User: The target is a bacterial type II toxin-antitoxin system toxin of the RelE/ParE family.

Target sequence: MTVAWSPRAISHLADLRAYIARDRPTAAGRVANGLLSAVEALAELPNLGRPGRVSGTRELVVPGTPYVIPYRPRGDHLEIIAVFHGR

Starting antibody Fv, numbered sequentially along each chain: VH: EVQLVQSGAEVKKPGSSVKVSCKASGYTIDDYTMHWVRQAPGQGLEWIGEIIALLDDIKYNQKFKDRATLTVDKSTSTAYMELSSLRSEDTAVYYCARGRITQPPGVLDVWGQGTLVTVSS VL: DIQMTQSPSSVSASVGDRVTITCKASQSIGTDLAWYQQKPGKSPKLLIYKTNYLESGVPSRFSDSGSGTDFTLTISSLQPEDFATYFCQQFNSDPVTFGGGTKVEIK

The two are predicted to dock like this:
């Protein structure tokens, strides 16, 4: 199964990277890459995330970060809906 | 250009309900958290709750959880806060304010102009 | 709930003075603190958050410092437009809580 990032989720990734970079420029890149890697795992394990708050969605809690990634099946691919701060 | 415009002042009787609207313009309401905060006359600020419309995620301050209802109408870019069982101590200016969903929810970068709700017996 | 205690409750100052406002949290909040300015009859305006991250359009005379439980907002050279009430606010834990405010008045 393939993974597709929505334009909204891409914008969220850019925003969180800029936010973290204010304090920790190196950590910003590492967190962003960690989120990308966690999402790649969904291609092999699409049910890895917990059932989401919105019906028909799941949520991946990304270890080592405060971020949660809602996603949903769309035919032959998974759509990454957003990236949000779990707090 | 980013604006939050709230509904006008209200005078209510104890025991009734009020519904305050907050129209967002200049951004997509789904991309941000909407918070509600109130300020009694001459007092500090008190957080009521937050809603993320994109995620159907609503959090309430436990003080208000039984009386407050937060909603968003995405088609009109309008957030609503309804407070029921009004008492005189609910007299306050009610604010909507937005936060980024990629940041901790407490950083409120744009505020509405406020809505005075007066509860008089 | 995390209690936020501001001091002083008010300060009278002259244009050009250095003004310092203190905020204390009842438990550690790391750097998860924001400062707001509120003028009479107006909504709060975000000034600074997370230790010296000034919101766009906020003058550089505003700065903050601190971590854990003790935080300070400083106005290095008070201007006429700075006479307002200032609130600290923690965003570490639910519920979000605010300090009681510090009113800065013209002497």
């Amino acid at each position: 199964m393939t993974v597709a990032w929505s334009p909204r989720a891409i914008s969220h990734l850019a925003d969180l990277r800029a936010y973290i970079a204010r304090d920790r420029p190196t950590a910003a890149g590492r967190v962003a890459n960690g989120l990308l890697s966690a999402v790649e795992a969904l291609a092999e394990l699409p049910n890895l995330g917990r059932p989401g708050r919105v019906s028909g969605t799941r949520e991946l809690v990304v270890p080592g970060t405060p971020y949660v990634i809602p996603y949903r099946p769309r035919g032959d691919h998974l759509e990454i809906i957003a990236v949000f701060h779990g707090r | 250009e980013v604006q939050l415009v709230q509904s006008g002042a209200e005078v209510k009787k104890p025991g009734s309900s009020v519904k305050v609207s907050c129209k967002a313009s200049g951004y997509t309401i789904d991309d941000y958290t909407m918070h509600w905060v109130r300020q009694a006359p001459g007092q500090g600020l008190e957080w009521i709750g937050e809603i993320i419309a994109l995620l159907d995620d609503i959090k309430y301050n436990q003080k208000f959880k039984d009386r407050a209802t937060l909603t968003v109408d995405k088609s009109t870019s309008t957030a609503y806060m309804e407070l029921s069982s009004l008492r005189s101590e609910d007299t306050a200016v009610y604010y909507c304010a937005r936060g980024r969903i990629t940041q901790p929810p407490g950083v409120l970068d744009v505020w509405g102009q406020g809505t005075l709700v007066t509860v008089s017996s | 709930d995390i209690q936020m205690t501001q001091s002083p409750s008010s300060v009278s100052a002259s244009v050009g003075d250095r003004v310092t406002i203190t905020c204390k949290a009842s438990q550690s909040i790391g750097t998860d603190l924001a400062w707001y300015q509120q003028k009479p009859g107006k909504s709060p305006k975000l000034l600074i958050y997370k230790t010296n991250y000034l919101e766009s359009g906020v003058p550089s005379r505003f700065s903050d410092s601190g971590s854990g439980t003790d935080f300070t907002l400083t106005i290095s050279s008070l201007q006429p437009e700075d006479f307002a009430t200032y609130f600290c606010q923690q965003f570490n834990s639910d519920p979000v809580t605010f300090g009681g405010g510090t009113k800065v008045e013209i002497k």

Advisor: All structures and binding outcomes here are predicted from models of the complex, not measured.

User: In round one, does heavy proline 104 to leucine leave binding better or worse than in the starting sequence?

Advisor: Worse, by prediction. Heavy Pro104, in CDR-H3, rests against target Tyr19 and His85, and with leucine no reliable binding pose emerges. Proline's rigid ring may help shape the loop. The start remains the parent sequence.

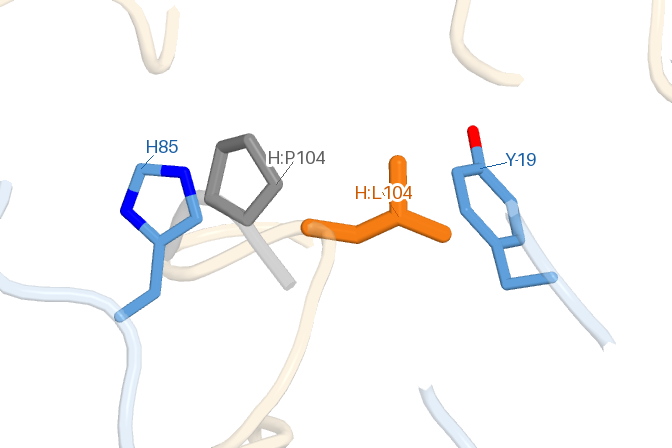
Heavy proline 104 to leucine beside target Tyr19 and His85, with the old side chain gray, the new one orange and target residues blue. In every panel, a dashed line is a polar contact in that particular model; a bond that most other predictions lack is treated as absent in the text.

User: Do heavy leucine 54 to phenylalanine and light tyrosine 53 to lysine together hurt or help?

Advisor: They hurt predicted binding and are dropped. Heavy Leu54, in CDR-H2, touches target Arg8 and Ile81. Light Tyr53, in CDR-L2, lies against target Arg22 and Asp23 and hydrogen-bonds to the latter. The variant cannot be placed with confidence, so either the added bulk or the lost aromatic ring could be responsible.

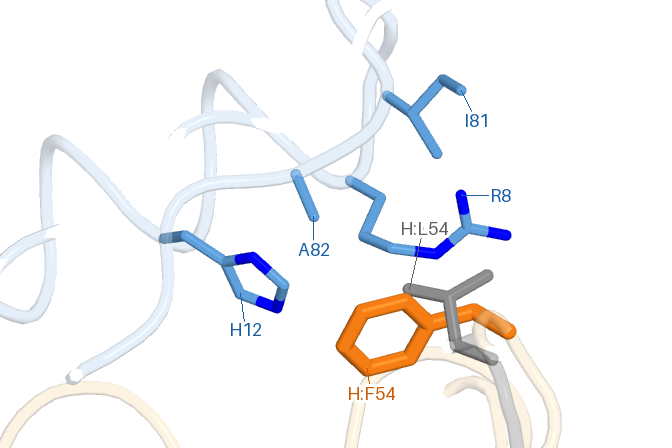
Heavy leucine 54 to phenylalanine, near target Arg8, His12, Ile81 and Ala82.

User: Does the heavy proline 105 to glutamine variant bind more tightly than the parent sequence?

Advisor: No, predicted binding is weaker, so proline stays. Heavy Pro105 leans on target Arg87, while glutamine leaves the pose uncertain. This second CDR-H3 proline may also restrain the loop.

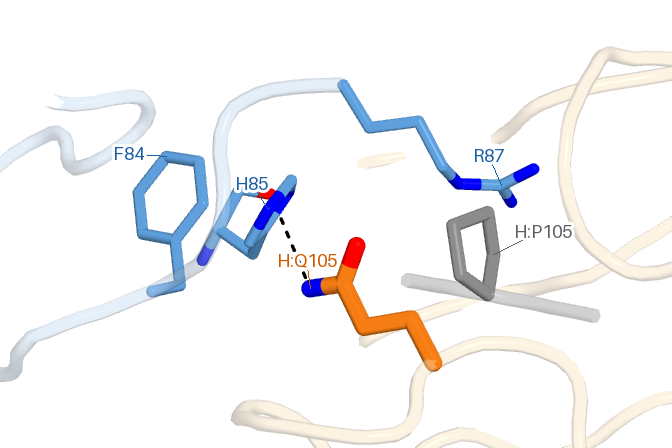
Heavy proline 105 to glutamine, near target Phe84, His85 and Arg87.

User: Is heavy leucine 55 to methionine, with heavy aspartate 57 to tyrosine, bad news for binding?

Advisor: No, the prediction is good news, and this becomes the parent sequence. In CDR-H2, heavy Leu55 touches target Pro70 and Phe84; methionine keeps both and adds Val54, Thr57 and Ile81. Heavy position 57 trades a salt bridge with target Arg53 for packing against Phe84.

Elsewhere, heavy Ile52 meets target Phe84 and heavy Lys59 bonds to the target's Gly86 backbone, while the light chain loses some contact with target Arg22 and Asp23. Fuller coverage of a largely hydrophobic patch plausibly explains the gain, though neither mutation is tested alone.

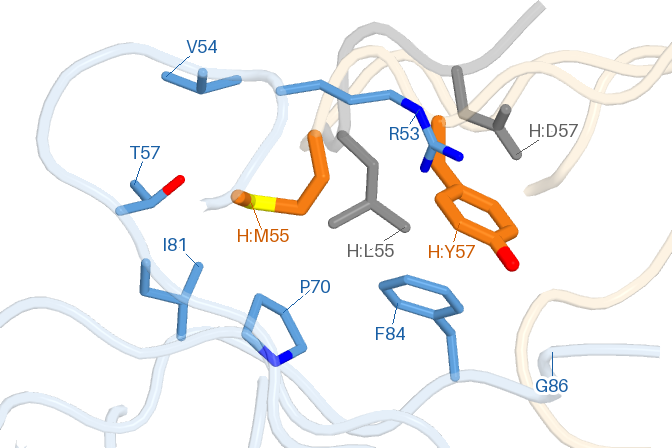
Heavy leucine 55 to methionine and aspartate 57 to tyrosine, near target Arg53, Val54, Pro70 and Phe84.

User: Do heavy aspartate 31 to alanine and heavy isoleucine 101 to leucine make a weaker binder?

Advisor: Yes, weaker as modelled, and neither is kept. Alanine in CDR-H1 still touches target Arg8 and bonds through its backbone to His12, but gives up the Arg8 salt bridge. Heavy Leu101 retains isoleucine's contact with target Phe84 and backbone bond to His85, but loses His12. Either loss could matter, as could heavy Met55's reduced packing.

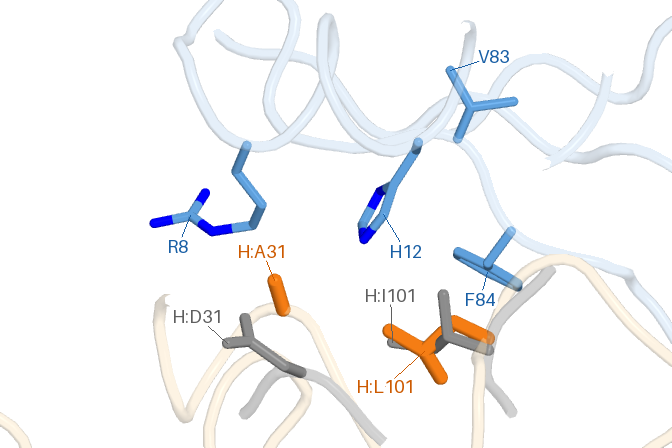
Heavy isoleucine 101 to leucine and aspartate 31 to alanine, near target Arg8, His12 and Phe84.

User: Do heavy isoleucine 58 to threonine and heavy threonine 102 to asparagine improve affinity?

Advisor: No, predicted affinity is about steady, and the parent sequence stands. Heavy position 58 only grazes target Arg53 either way. Heavy Asn102 keeps threonine's contact with target His12 and adds a hydrogen bond to its backbone, with no evident net benefit in this pairing.

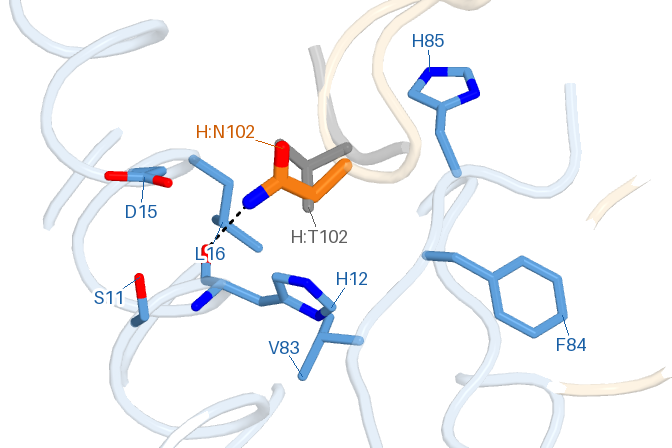
Heavy threonine 102 to asparagine, near target His12, Asp15, Val83 and His85.

User: Do heavy methionine 55 to lysine and heavy tyrosine 57 to aspartate leave binding better or worse?

Advisor: Far worse in the prediction, so both are discarded. The parent's side chains cover the patch around target Pro70 and Phe84, whereas the charged pair yields no dependable pose. Burying lysine's charge there is probably costly, although removing the tyrosine may contribute.

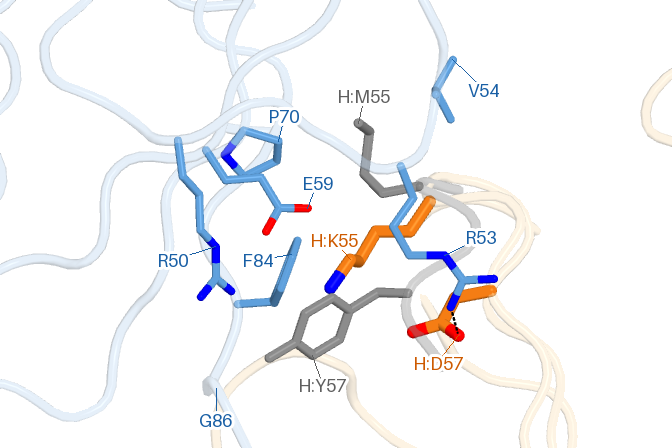
Heavy methionine 55 to lysine and tyrosine 57 to aspartate, near target Arg53, Pro70 and Phe84.

User: Does heavy leucine 54 to isoleucine hurt or help?

Advisor: Neither, by prediction, so leucine stays. Both residues sit against target Arg8 and Ile81, suggesting that this spot tolerates different branching in a hydrophobic side chain of the same size.

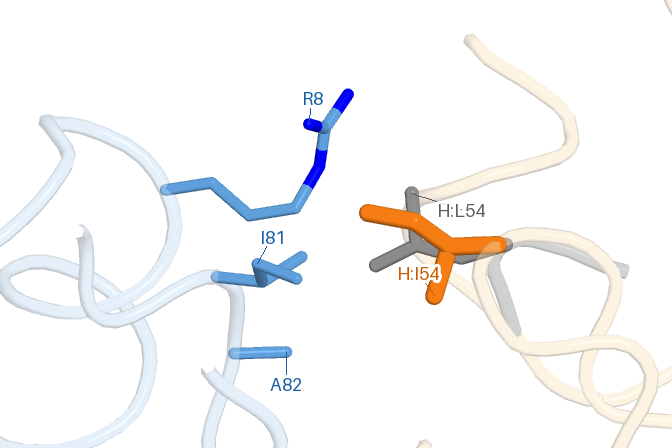
Heavy leucine 54 to isoleucine, near target Arg8, Ile81 and Ala82.

User: With heavy isoleucine 52 to glutamine and heavy threonine 102 to asparagine, does the antibody bind more tightly?

Advisor: Yes, it is predicted to, and both enter the parent sequence. Heavy Gln52 touches target Phe84, as isoleucine does. Heavy Asn102 exchanges threonine's packing against target His12 for hydrogen bonds to the backbone of Val83 and His85, a role that suits an amide.

Heavy Tyr57 and Gln103 also gain hydrogen bonds to target Glu59 and Asp15, respectively, while heavy Lys59 loses its bond to target Gly86. The earlier pair containing asparagine is neutral, so the credit belongs to this combination.

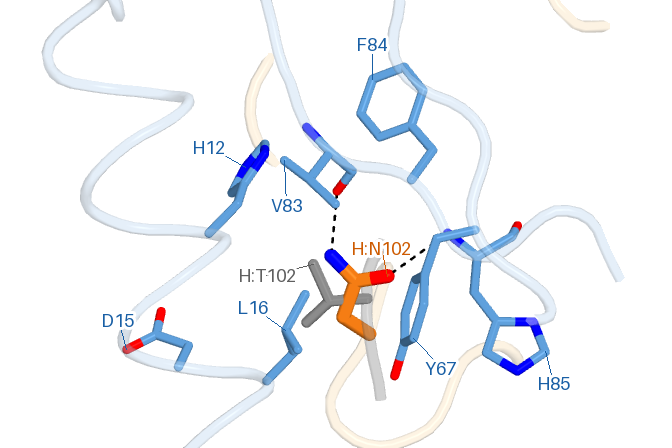
Heavy threonine 102 to asparagine, among target His12, Asp15, Val83 and His85.

User: Is light asparagine 92 to histidine bad news for binding?

Advisor: Neither good nor bad, as computed, and it is not kept. This CDR-L3 asparagine only brushes target Arg87, and histidine makes no lasting contact, so little seems to be at stake.

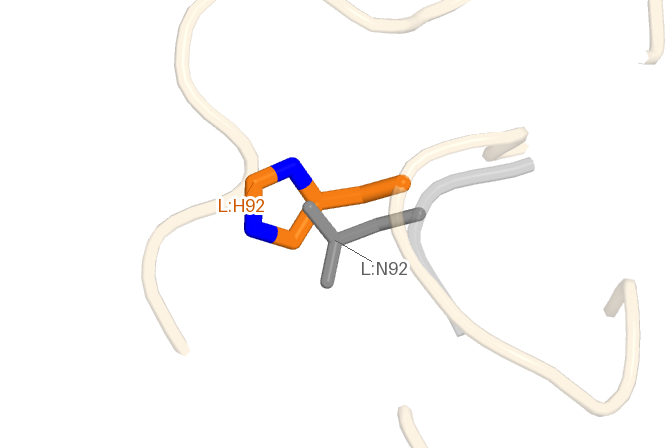
Light asparagine 92 to histidine, with no target residue close enough to draw.

User: Does heavy proline 104 to leucine make the current parent sequence a weaker binder?

Advisor: Yes, predicted binding is weaker, as in round one, and proline stays. Leucine preserves the contact with target Tyr19, but its neighbors shift. Heavy Asn102 swaps its bond to the target's Val83 backbone for one to His12, and heavy Gln103 loses target Asp15. That again suggests a loop-shaping role for proline.

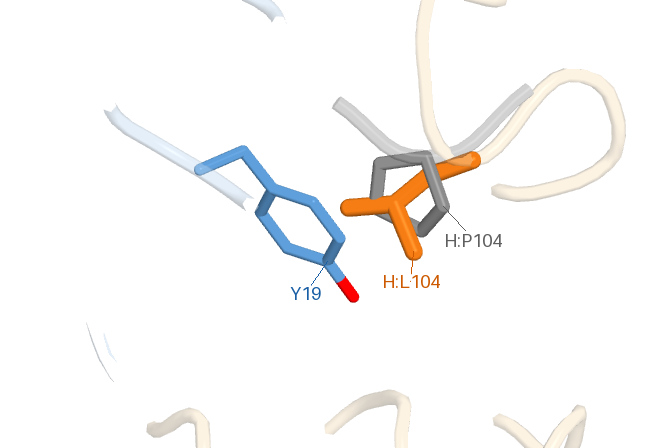
Heavy proline 104 to leucine, beside target Tyr19.

User: Do heavy leucine 54 to phenylalanine and heavy tyrosine 57 to tryptophan improve affinity?

Advisor: No, predicted affinity drops sharply, and both are rejected. Heavy Leu54 touches target Arg8 and Ile81, while heavy Tyr57 lies against target Phe84 and hydrogen-bonds to Glu59. The variant has no trustworthy pose. Larger rings may crowd the site, and tryptophan lacks tyrosine's hydroxyl. Both pairs containing heavy Phe54 fare worse, but neither isolates it.

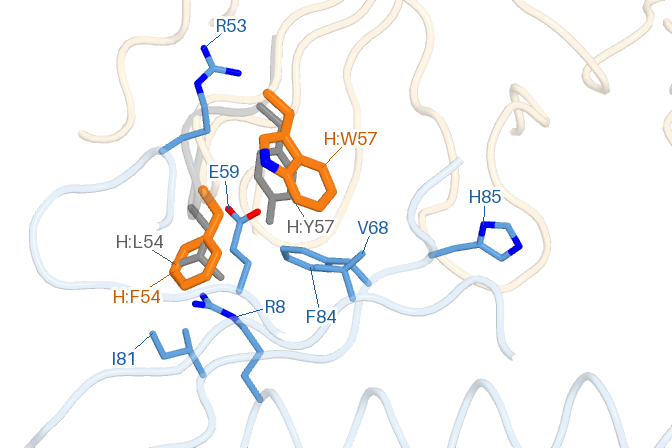
Heavy tyrosine 57 to tryptophan and leucine 54 to phenylalanine, near target Arg8, Glu59, Ile81 and Phe84.

User: Does heavy aspartate 30 to tyrosine leave binding better or worse?

Advisor: Worse, as modelled, so aspartate stays. Heavy Asp30 only skims target Arg8, and tyrosine finds no stable partner. Removing a negative charge near that arginine may cost some attraction. In CDR-H3, bonds to target Val83 and Asp15 also disappear while one to His12 appears, which the local contacts do not explain.

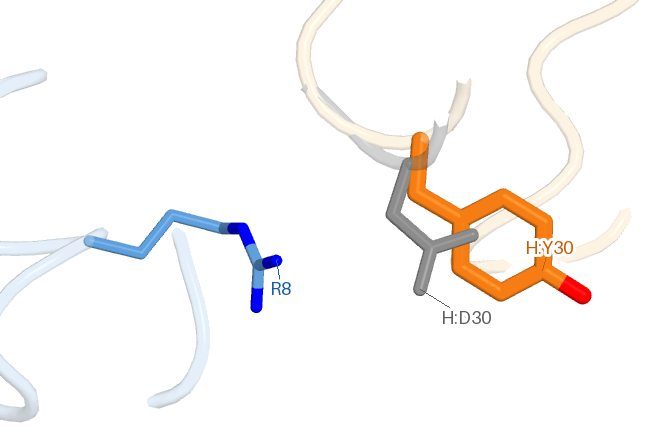
Heavy aspartate 30 to tyrosine, near target Arg8.

User: Do heavy glutamine 52 to tryptophan and heavy methionine 55 to histidine hurt or help?

Advisor: They hurt predicted binding greatly, and neither carries forward. Tryptophan keeps glutamine's contact with target Phe84 and adds His12 and Ala82. Histidine retains target Thr57 and Pro70 and gains Val54, but loses Phe84. A polar ring may suit this patch less than flexible methionine, or tryptophan may crowd it; the contacts alone do not explain so large a drop.

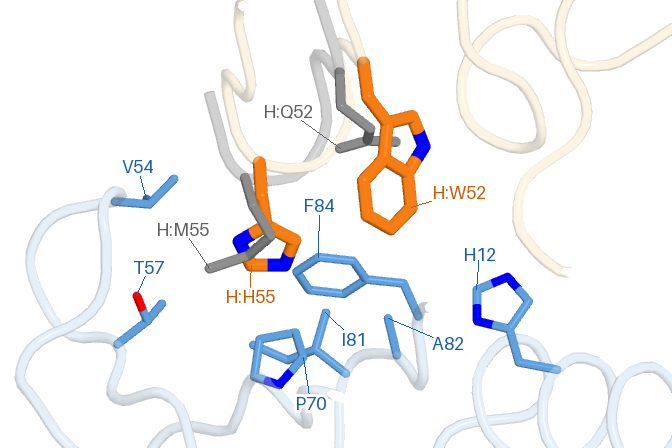
Heavy methionine 55 to histidine and glutamine 52 to tryptophan, near target His12, Pro70 and Phe84.

User: Does the heavy glycine 99 to serine variant bind more tightly than the parent sequence?

Advisor: Yes, computed binding is tighter, and serine joins the parent sequence. Neither residue makes sustained contact with the target. Elsewhere, heavy Asp31 and Tyr57 gain hydrogen bonds to target His12 and Arg50, respectively, and heavy Met55 reaches target Glu59. The CDR-H3 bonds to target Val83 and Asp15 are lost, as is heavy Leu54's contact with target Arg8. Serine may act indirectly by limiting loop flexibility, but these mixed changes leave the cause open.

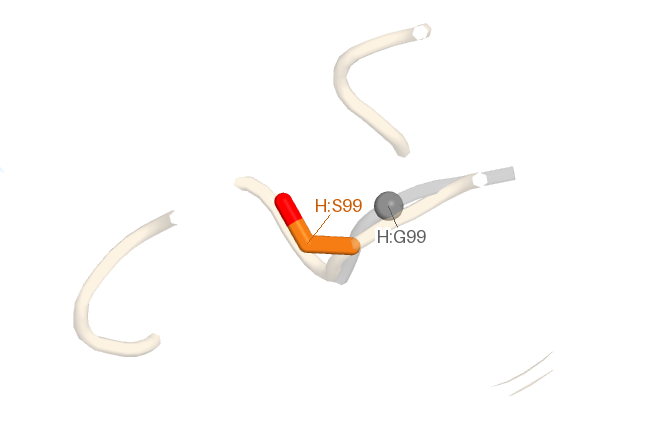
Heavy glycine 99 to serine, with no target residue close enough to draw.

User: Is heavy threonine 28 to aspartate bad news for binding?

Advisor: No, it is predicted to be good news, and it carries forward. Threonine hardly reaches target Arg8, whereas aspartate forms a salt bridge with it, adding to the acidic cluster of heavy Asp30 and Asp31. That charge pairing is the likely reason, though the light Phe91 backbone also gains a bond to target Arg87.

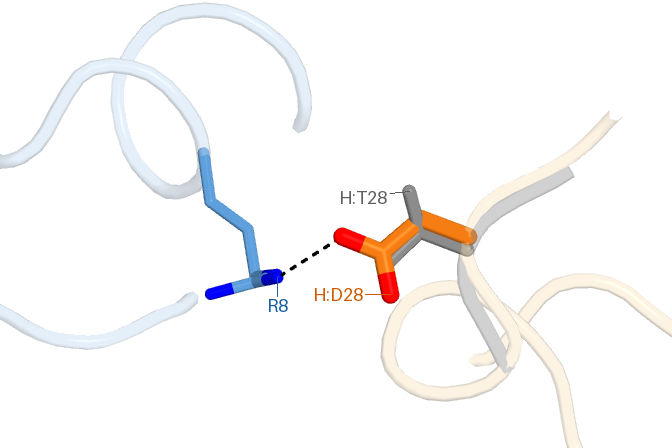
Heavy threonine 28 to aspartate, beside target Arg8.

User: Does heavy proline 105 to glutamate improve affinity?

Advisor: No, predicted affinity drops, so proline stays. It rests against target Arg87 and bonds to it through the backbone. Glutamate replaces that bond with a salt bridge and also touches target His85, but heavy Asp31 and Tyr57 lose their bonds to target His12 and Arg50. As with glutamine, losing proline's rigidity may outweigh what the new side chain offers.

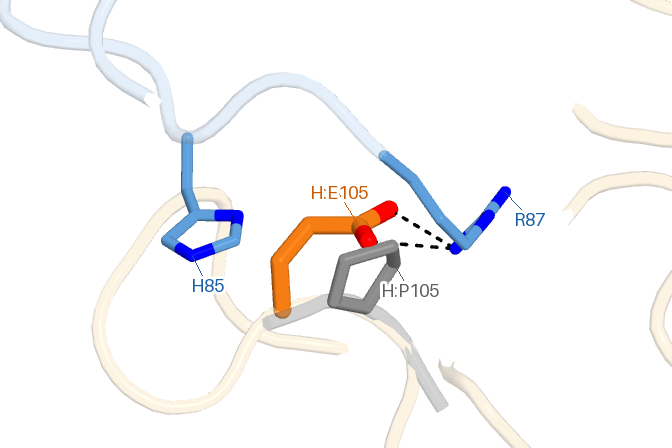
Heavy proline 105 to glutamate, near target His85 and Arg87.

User: Which design is best overall?

Advisor: The one carrying heavy Asp28, Gln52, Met55, Tyr57, Ser99 and Asn102, with the light chain unchanged. It is predicted to bind far better than the start, with a confidently modelled interface.

Its sequence: VH: EVQLVQSGAEVKKPGSSVKVSCKASGYDIDDYTMHWVRQAPGQGLEWIGEIQALMDYIKYNQKFKDRATLTVDKSTSTAYMELSSLRSEDTAVYYCARSRINQPPGVLDVWGQGTLVTVSS VL: DIQMTQSPSSVSASVGDRVTITCKASQSIGTDLAWYQQKPGKSPKLLIYKTNYLESGVPSRFSDSGSGTDFTLTISSLQPEDFATYFCQQFNSDPVTFGGGTKVEIK

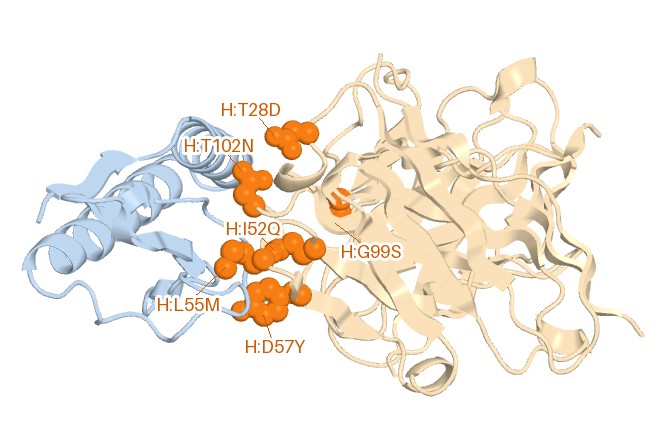
The final complex, with the target pale blue, the binder pale orange and side chains differing from the start as orange spheres.

User: What does this target want from a binder?

Advisor: The predictions favor acidic side chains at heavy 28, 30 and 31, facing target Arg8. In CDR-H2, they favor leucine or isoleucine at heavy 54 against target Ile81, and flexible, hydrophobic heavy Met55 across target Val54, Pro70 and Phe84. Its partner, heavy Tyr57, both covers target Phe84 and hydrogen-bonds to Arg50 and Glu59.

In the heavy chain's CDR-H3, they favor Ser99, prolines at 104 and 105, and Asn102 when paired with heavy Gln52. Heavy Arg100 pairs with target Asp15, heavy Ile101 lies against target His12 and Phe84, and light Tyr49, Lys50 and Tyr53 cover target Tyr19, Arg22 and Asp23, though none of these five is tested alone.

The predictions argue against replacing either proline, removing acidic residues near target Arg8, or introducing pairs of charged residues or bulkier rings around the hydrophobic patch. An extra contact is not enough if the rest of the interface pays for it.